Designing a minibinder against a DUF4365 domain-containing protein

The target is a DUF4365 domain-containing protein from Gemmataceae.

Target sequence: MTPEQQMEQFSLAYVRAVAAAAGVNVARPEVDSDSVDLMFSLKSVRDRLQSPILQAQIKCTAKKIPAGIKPLRFELKLKNYTELIGPRLIPKILIVVCVPPKPANWLTQDEKSLALMHCGYFVSLANRPDTPNERSVTVRLPRENLFSVAKLRALLEPGGLE

Starting binder: MTEEEYYEFAARQIKRNFPGVSDEEIRAVFDLQEKIMGDPELSDEEKVRALLQMARDFKEKMERKARQ

The predicted pose of the binder on its target:
């Protein structure tokens, strides 16, 4: 497994753990060439008043979380940025999972607990403009957008992305 | 929230995002989503693929209308 594949698998596991603790249904579409995508829902479509559907593109970074309340900066390939901006029928957000530089430090565990290091952040880019950039776009993830059980549940409420 | 209130909310969001959409097209989206998600013969993976295909088809239709 390459380092990039290892980061991908760990970030997927991190997000799945939060979703499981939130009681959120998770489905994974076919893996495309460049990104890990997940689809979240609370209930079946039969009870759709309470079941908005949300997609996420999942990325992982070993970059340090900035000091204070400064937003996390992430360099996103143009193709991925283009997939996340603009109107879409099923909303799609970006989730970035932050890990220590070495895989050996990604977990701390004993008989009482498993801690996944460190955290994730999310952002909607739906309202962001197209870009003249040819390769990549640096995006900002607000520190208040910690990817947590409570935040994930809130995102799945009507109007949760507003 | 009642079912009617949810549909009205969701329809306003679709119209905001796709100004050229008709009410009939919105209803067709809701009907297809309900059919897909409620189908006991579809696996979770098949439901996801069908919803993504529905979303692609809808976007292509809206883009075509916007060019007219």

Every structure here is a computed model of the target with its binder, and every binding outcome is a prediction drawn from those models, not a measurement.

Q: What does the replacement M37L do in the binder's second helix?

A: It scores level with the starting sequence, which remains the parent. M37 has no lasting contact, whereas leucine meets target V45, as does binder K47. Binder E3 loses its salt bridge to target R48 and binder Y6 leaves target P158, so gains and losses may cancel.

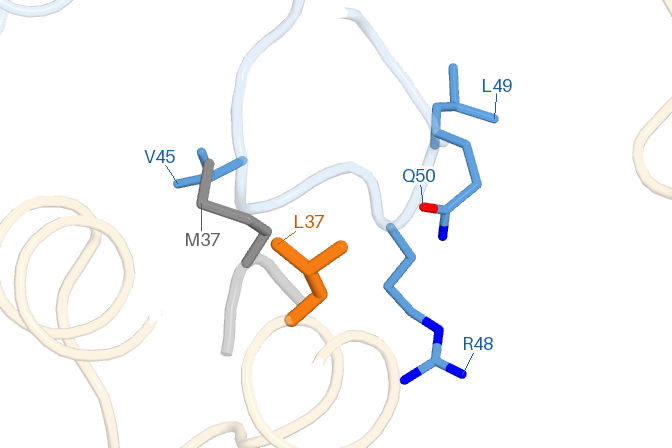
M37L near target V45, R48, L49 and Q50, with the old side chain gray, the new one orange and target residues blue. Here and below, any dashes link polar atoms that lie close in one sampled model; the text counts only contacts that most of the models share.

Q: What about E34K/M37A, in the same helix?

A: Predicted affinity is essentially unchanged, and the parent sequence stays. Reversing the charge at 34 removes a salt bridge to target R48, while alanine at 37 is as uninvolved as methionine. Binder E3, Y6 and V29 also lose contacts, so the R48 salt bridges appear dispensable here.

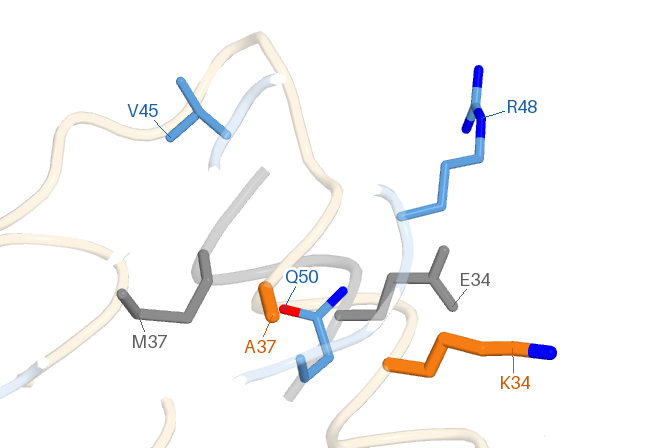
E34K/M37A with target V45, R48 and Q50.

Q: How does R49F fare in the third helix?

A: It scores about the same and is not kept. The arginine only grazes target E30, and phenylalanine finds no stable partner, suggesting that this position contributes little.

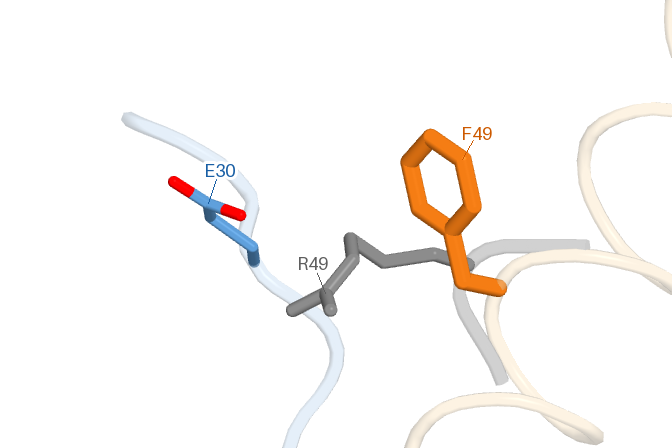
R49F beside target E30.

Q: What follows from Y6F/F18M?

A: The pair scores far below the parent sequence and is dropped. In the parent, binder Y6 in the first helix lies against target L49 and P158, and loop residue F18 against target P87 and R88. The variant cannot be placed reliably on the target. Losing the tyrosine hydroxyl, the ring at 18, or both could be responsible.

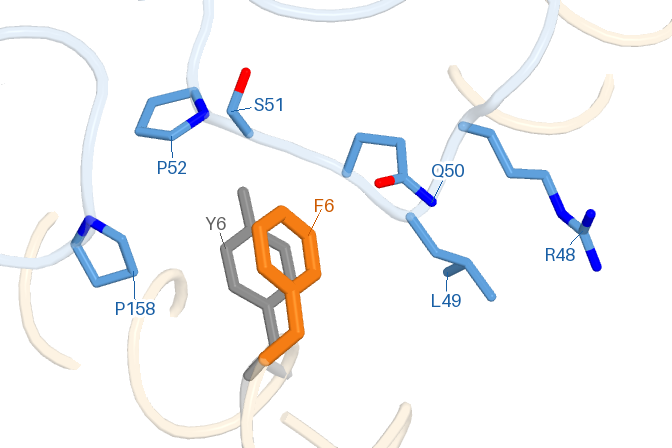
Y6F with target R48 through P52 and P158.

Q: What happens with Q13R/Q33K?

A: Predicted affinity is higher, and this becomes the parent sequence. In the first helix, Q13 hydrogen-bonds to target E162; arginine instead bonds to the backbone of target R88 and L89 and rests against P91. In the second, lysine replaces an unengaged glutamine, bonding to the target's S51 backbone and lying along I53. Binder M54 also reaches target L89, and binder K59 no longer sits near the like charge of target R88. Long, basic side chains suit backbone carbonyls beside nonpolar surface, though this step cannot divide the credit.

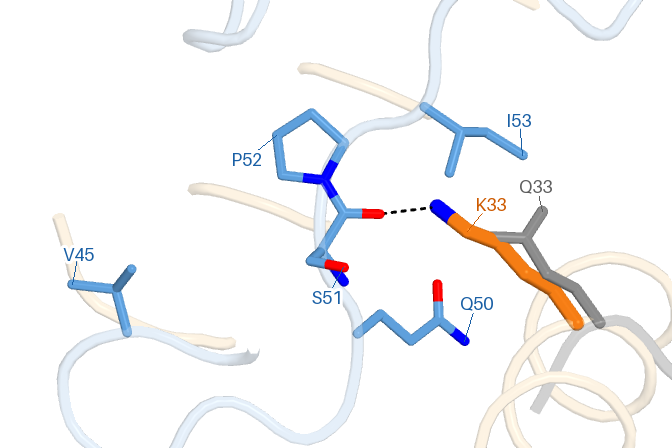
Q33K with target V45, Q50, S51, P52 and I53.

Q: Does V29I/E34D, in the second helix, change the prediction?

A: Hardly at all, so the parent sequence stands. Isoleucine touches target L89 just as valine does. E34 now lies against target L49 and Q50, and the shorter aspartate retains only L49. Both conservative replacements seem tolerated.

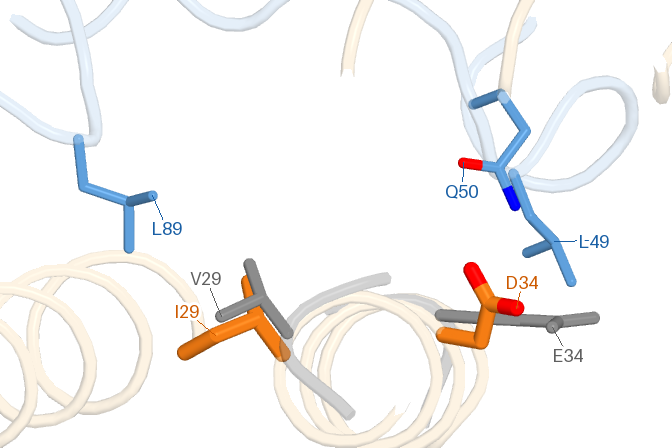
V29I/E34D with target L49, Q50 and L89.

Q: Where does L52E, in the third helix, lead?

A: It scores above the parent sequence and is carried forward. Leucine lies against target P29 and M39; glutamate gives up those contacts and hydrogen-bonds to Q55 on a target strand. This lone replacement earns the credit, plausibly because a carboxylate complements the glutamine's amide as leucine cannot.

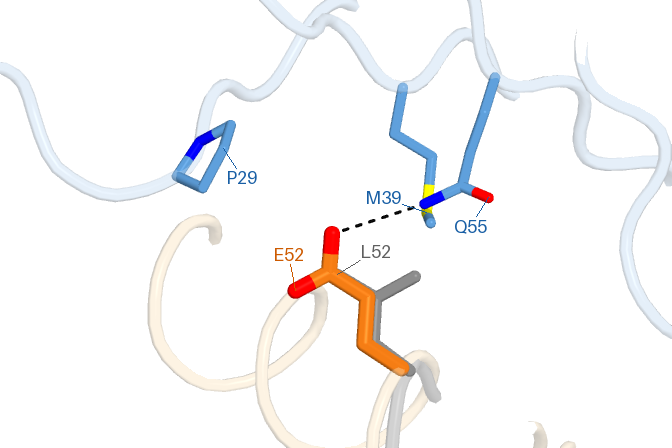
L52E with target P29, M39 and Q55.

Q: What if R13E reverses the charge at binder position 13?

A: Predicted affinity holds steady, and R13 stays. Glutamate loses the bonds to the target's R88 and L89 backbone and the contact with P91, and sits near the similarly charged target E162. The contacts do not explain this tolerance, which cautions against crediting arginine alone for the earlier gain.

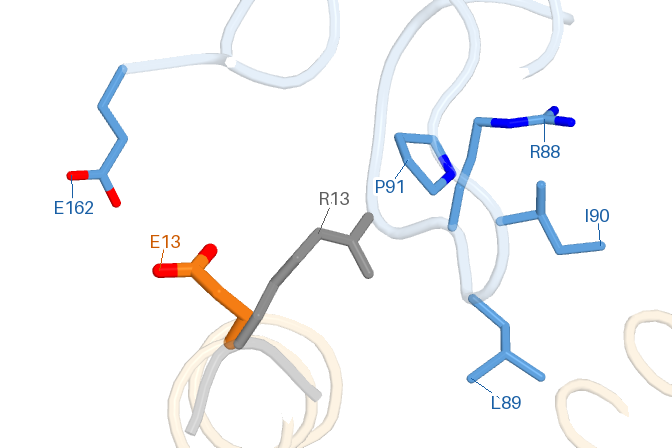
R13E with target R88 through P91 and E162.

Q: How does the first helix take E4R/N17V?

A: The pair scores on a par with the parent sequence and is left behind. Neither residue at position 4 engages the target. Valine at 17 rests against target P87 as asparagine does, so that contact apparently needs no polar group.

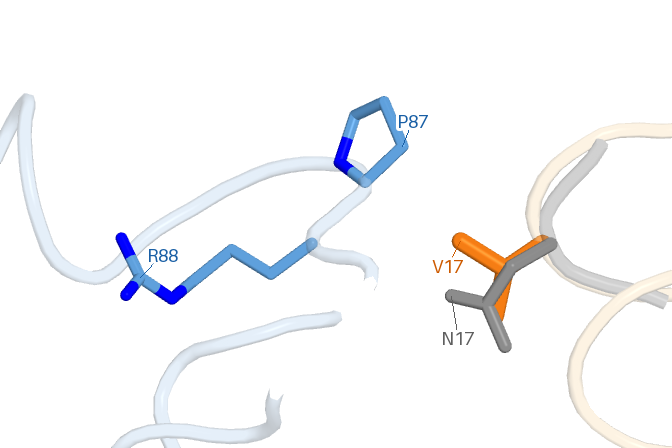
N17V next to target P87 and R88.

Q: And R27L, in the second helix?

A: There is no appreciable change in predicted affinity, and the parent sequence is retained. Neither arginine nor leucine keeps in touch with the target, so the added hydrophobic surface presumably has nothing to bury against.

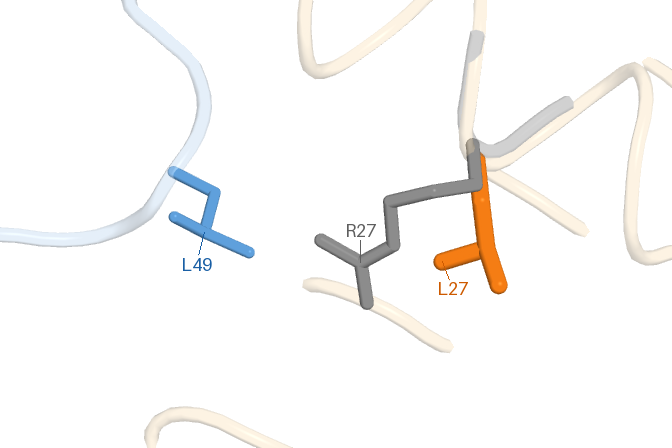
R27L shown with target L49.

Q: What comes of F9I/E34Q?

A: It scores far above the parent sequence and takes its place. In the first helix, F9 touches target P158 and G159, while isoleucine keeps only P158. E34 by now merely brushes target R48, whereas neutral glutamine settles against Q50. Binder M37 also meets target Q50, and binder Y6 and N17 gain hydrogen bonds to the backbone of target Q50 and R88, respectively. The binder may be seating better against both target loops, but neither replacement is tested alone.

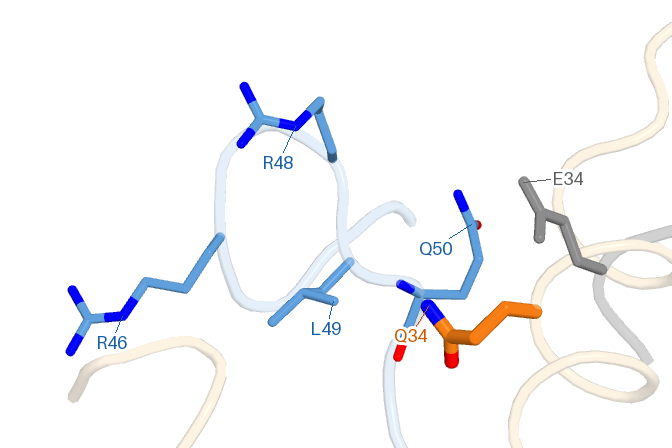
E34Q with target R46, R48, L49 and Q50.

Q: What is the effect of Q34Y/F58Y?

A: Predicted affinity is far lower, and the pair is discarded. Tyrosine at 34 keeps target Q50, bonds to its backbone and reaches R48. Tyrosine at 58, in the third helix, still meets target L89. Elsewhere, binder Y6 loses target L49, E52 loses target Q55, and A55 loses target I90, though binder L51 picks up I90. Extra bulk or a hydroxyl near a hydrophobic patch may unsettle the fit, despite the local gains.

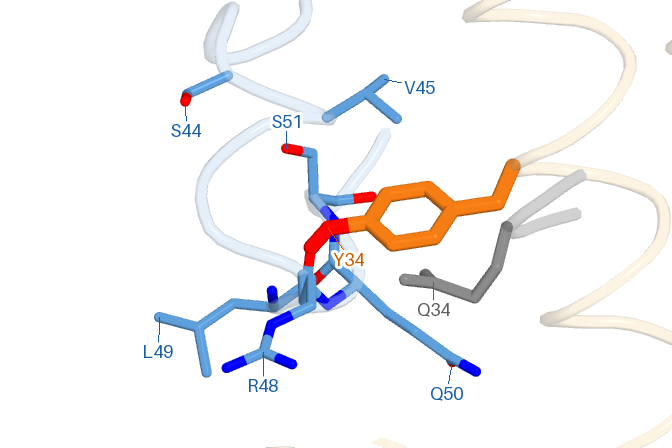
Q34Y with target S44, V45 and R48 through S51.

Q: How does K33Y compare?

A: It scores alongside the parent sequence, which keeps K33. Tyrosine preserves lysine's contacts with target S51 and I53 and adds a bond to the I53 backbone. Binder V48, L51 and E52 lose contacts with target A27, M39 and Q55, respectively, perhaps offsetting that addition.

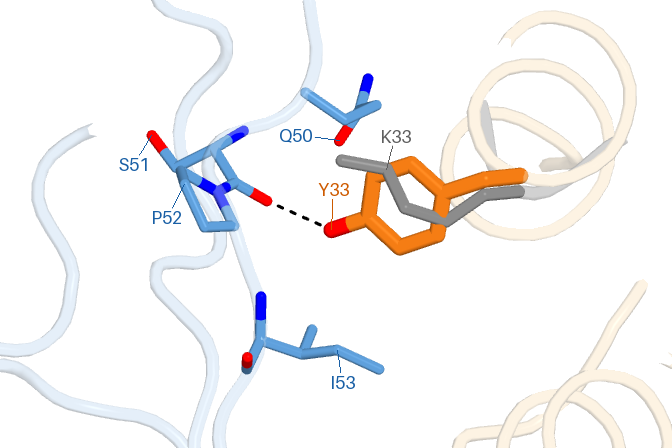
K33Y with target Q50, S51, P52 and I53.

Q: What does Y6M/V29Y bring?

A: This pair falls far below the parent sequence in predicted affinity and is not adopted. Binder Y6 nestles among target L49, P52 and P158 and bonds to the Q50 and S51 backbone. Methionine touches only Q50 and P158, without those bonds. Tyrosine at 29 still meets target L89, but binder M54 loses it, and binder E3 comes near the like charge of target D47. Losing Y6 is a plausible cause, although crowding at 29 could also contribute.

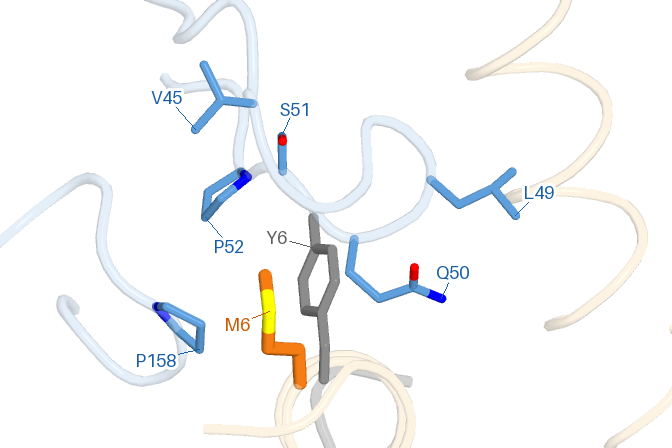
Y6M with target V45, L49 through P52 and P158.

Q: What happens when K33S shortens that side chain?

A: The prediction scarcely moves, and lysine stays. Serine loses the bond to target S51 and only skims I53, while binder Q34 gains a bond to the target's Q50 backbone. That may compensate; either way, position 33 seems to need neither charge nor length.

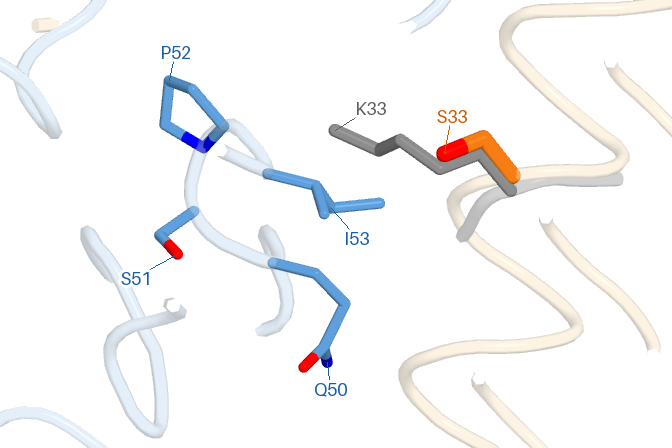
K33S with target Q50, S51, P52 and I53.

Q: How does E3R/R13N fare in the first helix?

A: It scores below the parent sequence, which stands. Binder E3 pairs with target R48 in this parent; arginine loses that salt bridge but still touches target L49. Asparagine at 13 abandons target R88, L89 and P91 for glancing contact with G159 and E162, and binder N17 loses its backbone bond to target R88. Since R13E was tolerated in an earlier parent, losing arginine need not be the cause.

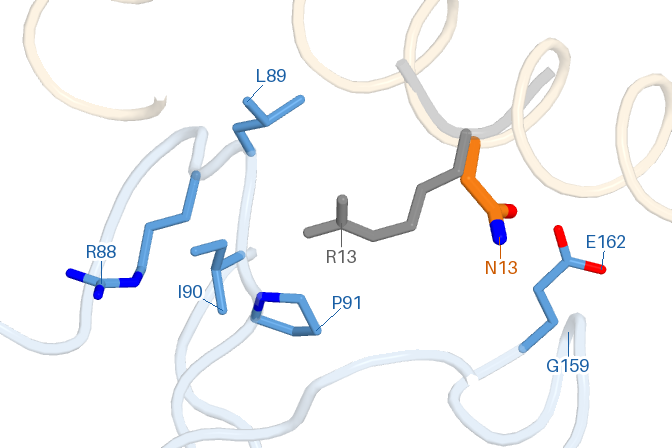
R13N with target R88 through P91, G159 and E162.

Q: What about R13Y/N17E?

A: Predicted affinity is lower, so the parent sequence is unchanged. Tyrosine keeps target P91 and the R88 backbone bond but loses the bond to L89. Glutamate at 17 reproduces asparagine's contacts with target P87 and R88. Binder R12 replaces R16 as the partner of target E162, and binder E52 loses target Q55. These modest shifts do not clearly explain the drop.

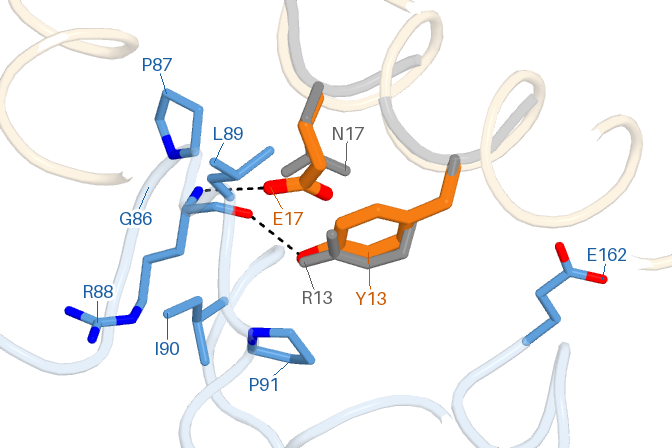
R13Y/N17E with target G86 through P91 and E162.

The best design carries F9I/Q13R/Q33K/E34Q/L52E. It scores far above the starting binder, and its interface is predicted with confidence.

Final binder: MTEEEYYEIAARRIKRNFPGVSDEEIRAVFDLKQKIMGDPELSDEEKVRALEQMARDFKEKMERKARQ

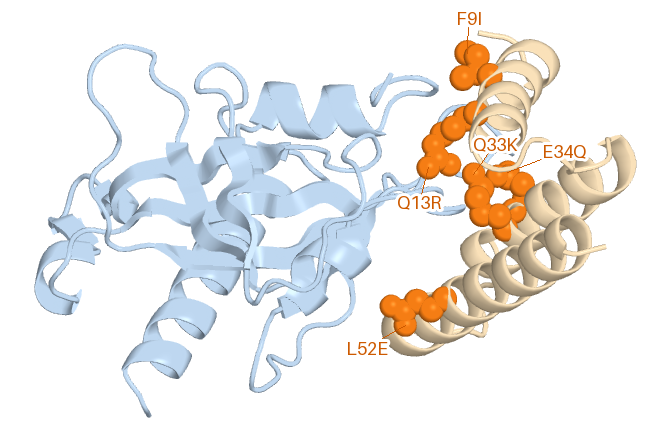
The whole final complex, with the target pale blue, the binder pale orange and side chains that differ from the start as orange spheres.

What does this target want from a binder? The predictions favor nonpolar cover for target L89, supplied by binder I14, F18, V29, M54, A55 and F58, with V48 and L51 against target M39. They favor tyrosine at binder position 6, whose ring and hydroxyl suit the target's L49 to P52 loop, and phenylalanine at 18, although both were only ever replaced alongside another residue.

Glutamate at binder 52, facing target Q55, is the one individually isolated gain. Isoleucine at 9 with glutamine at 34 gives the large predicted improvement. Arginine at 13 and lysine at 33 help as a pair and reach the target's backbone, yet each can be replaced singly with little effect. Binder positions 4, 27 and 49 look indifferent to the replacements tried.

The predictions argue against the pairs that remove Y6, put tyrosine at 29 or 58 beside target L89, or alter R13 together with E3 or N17. They favor judging a replacement across the whole interface, since a new local hydrogen bond can accompany a much lower predicted affinity.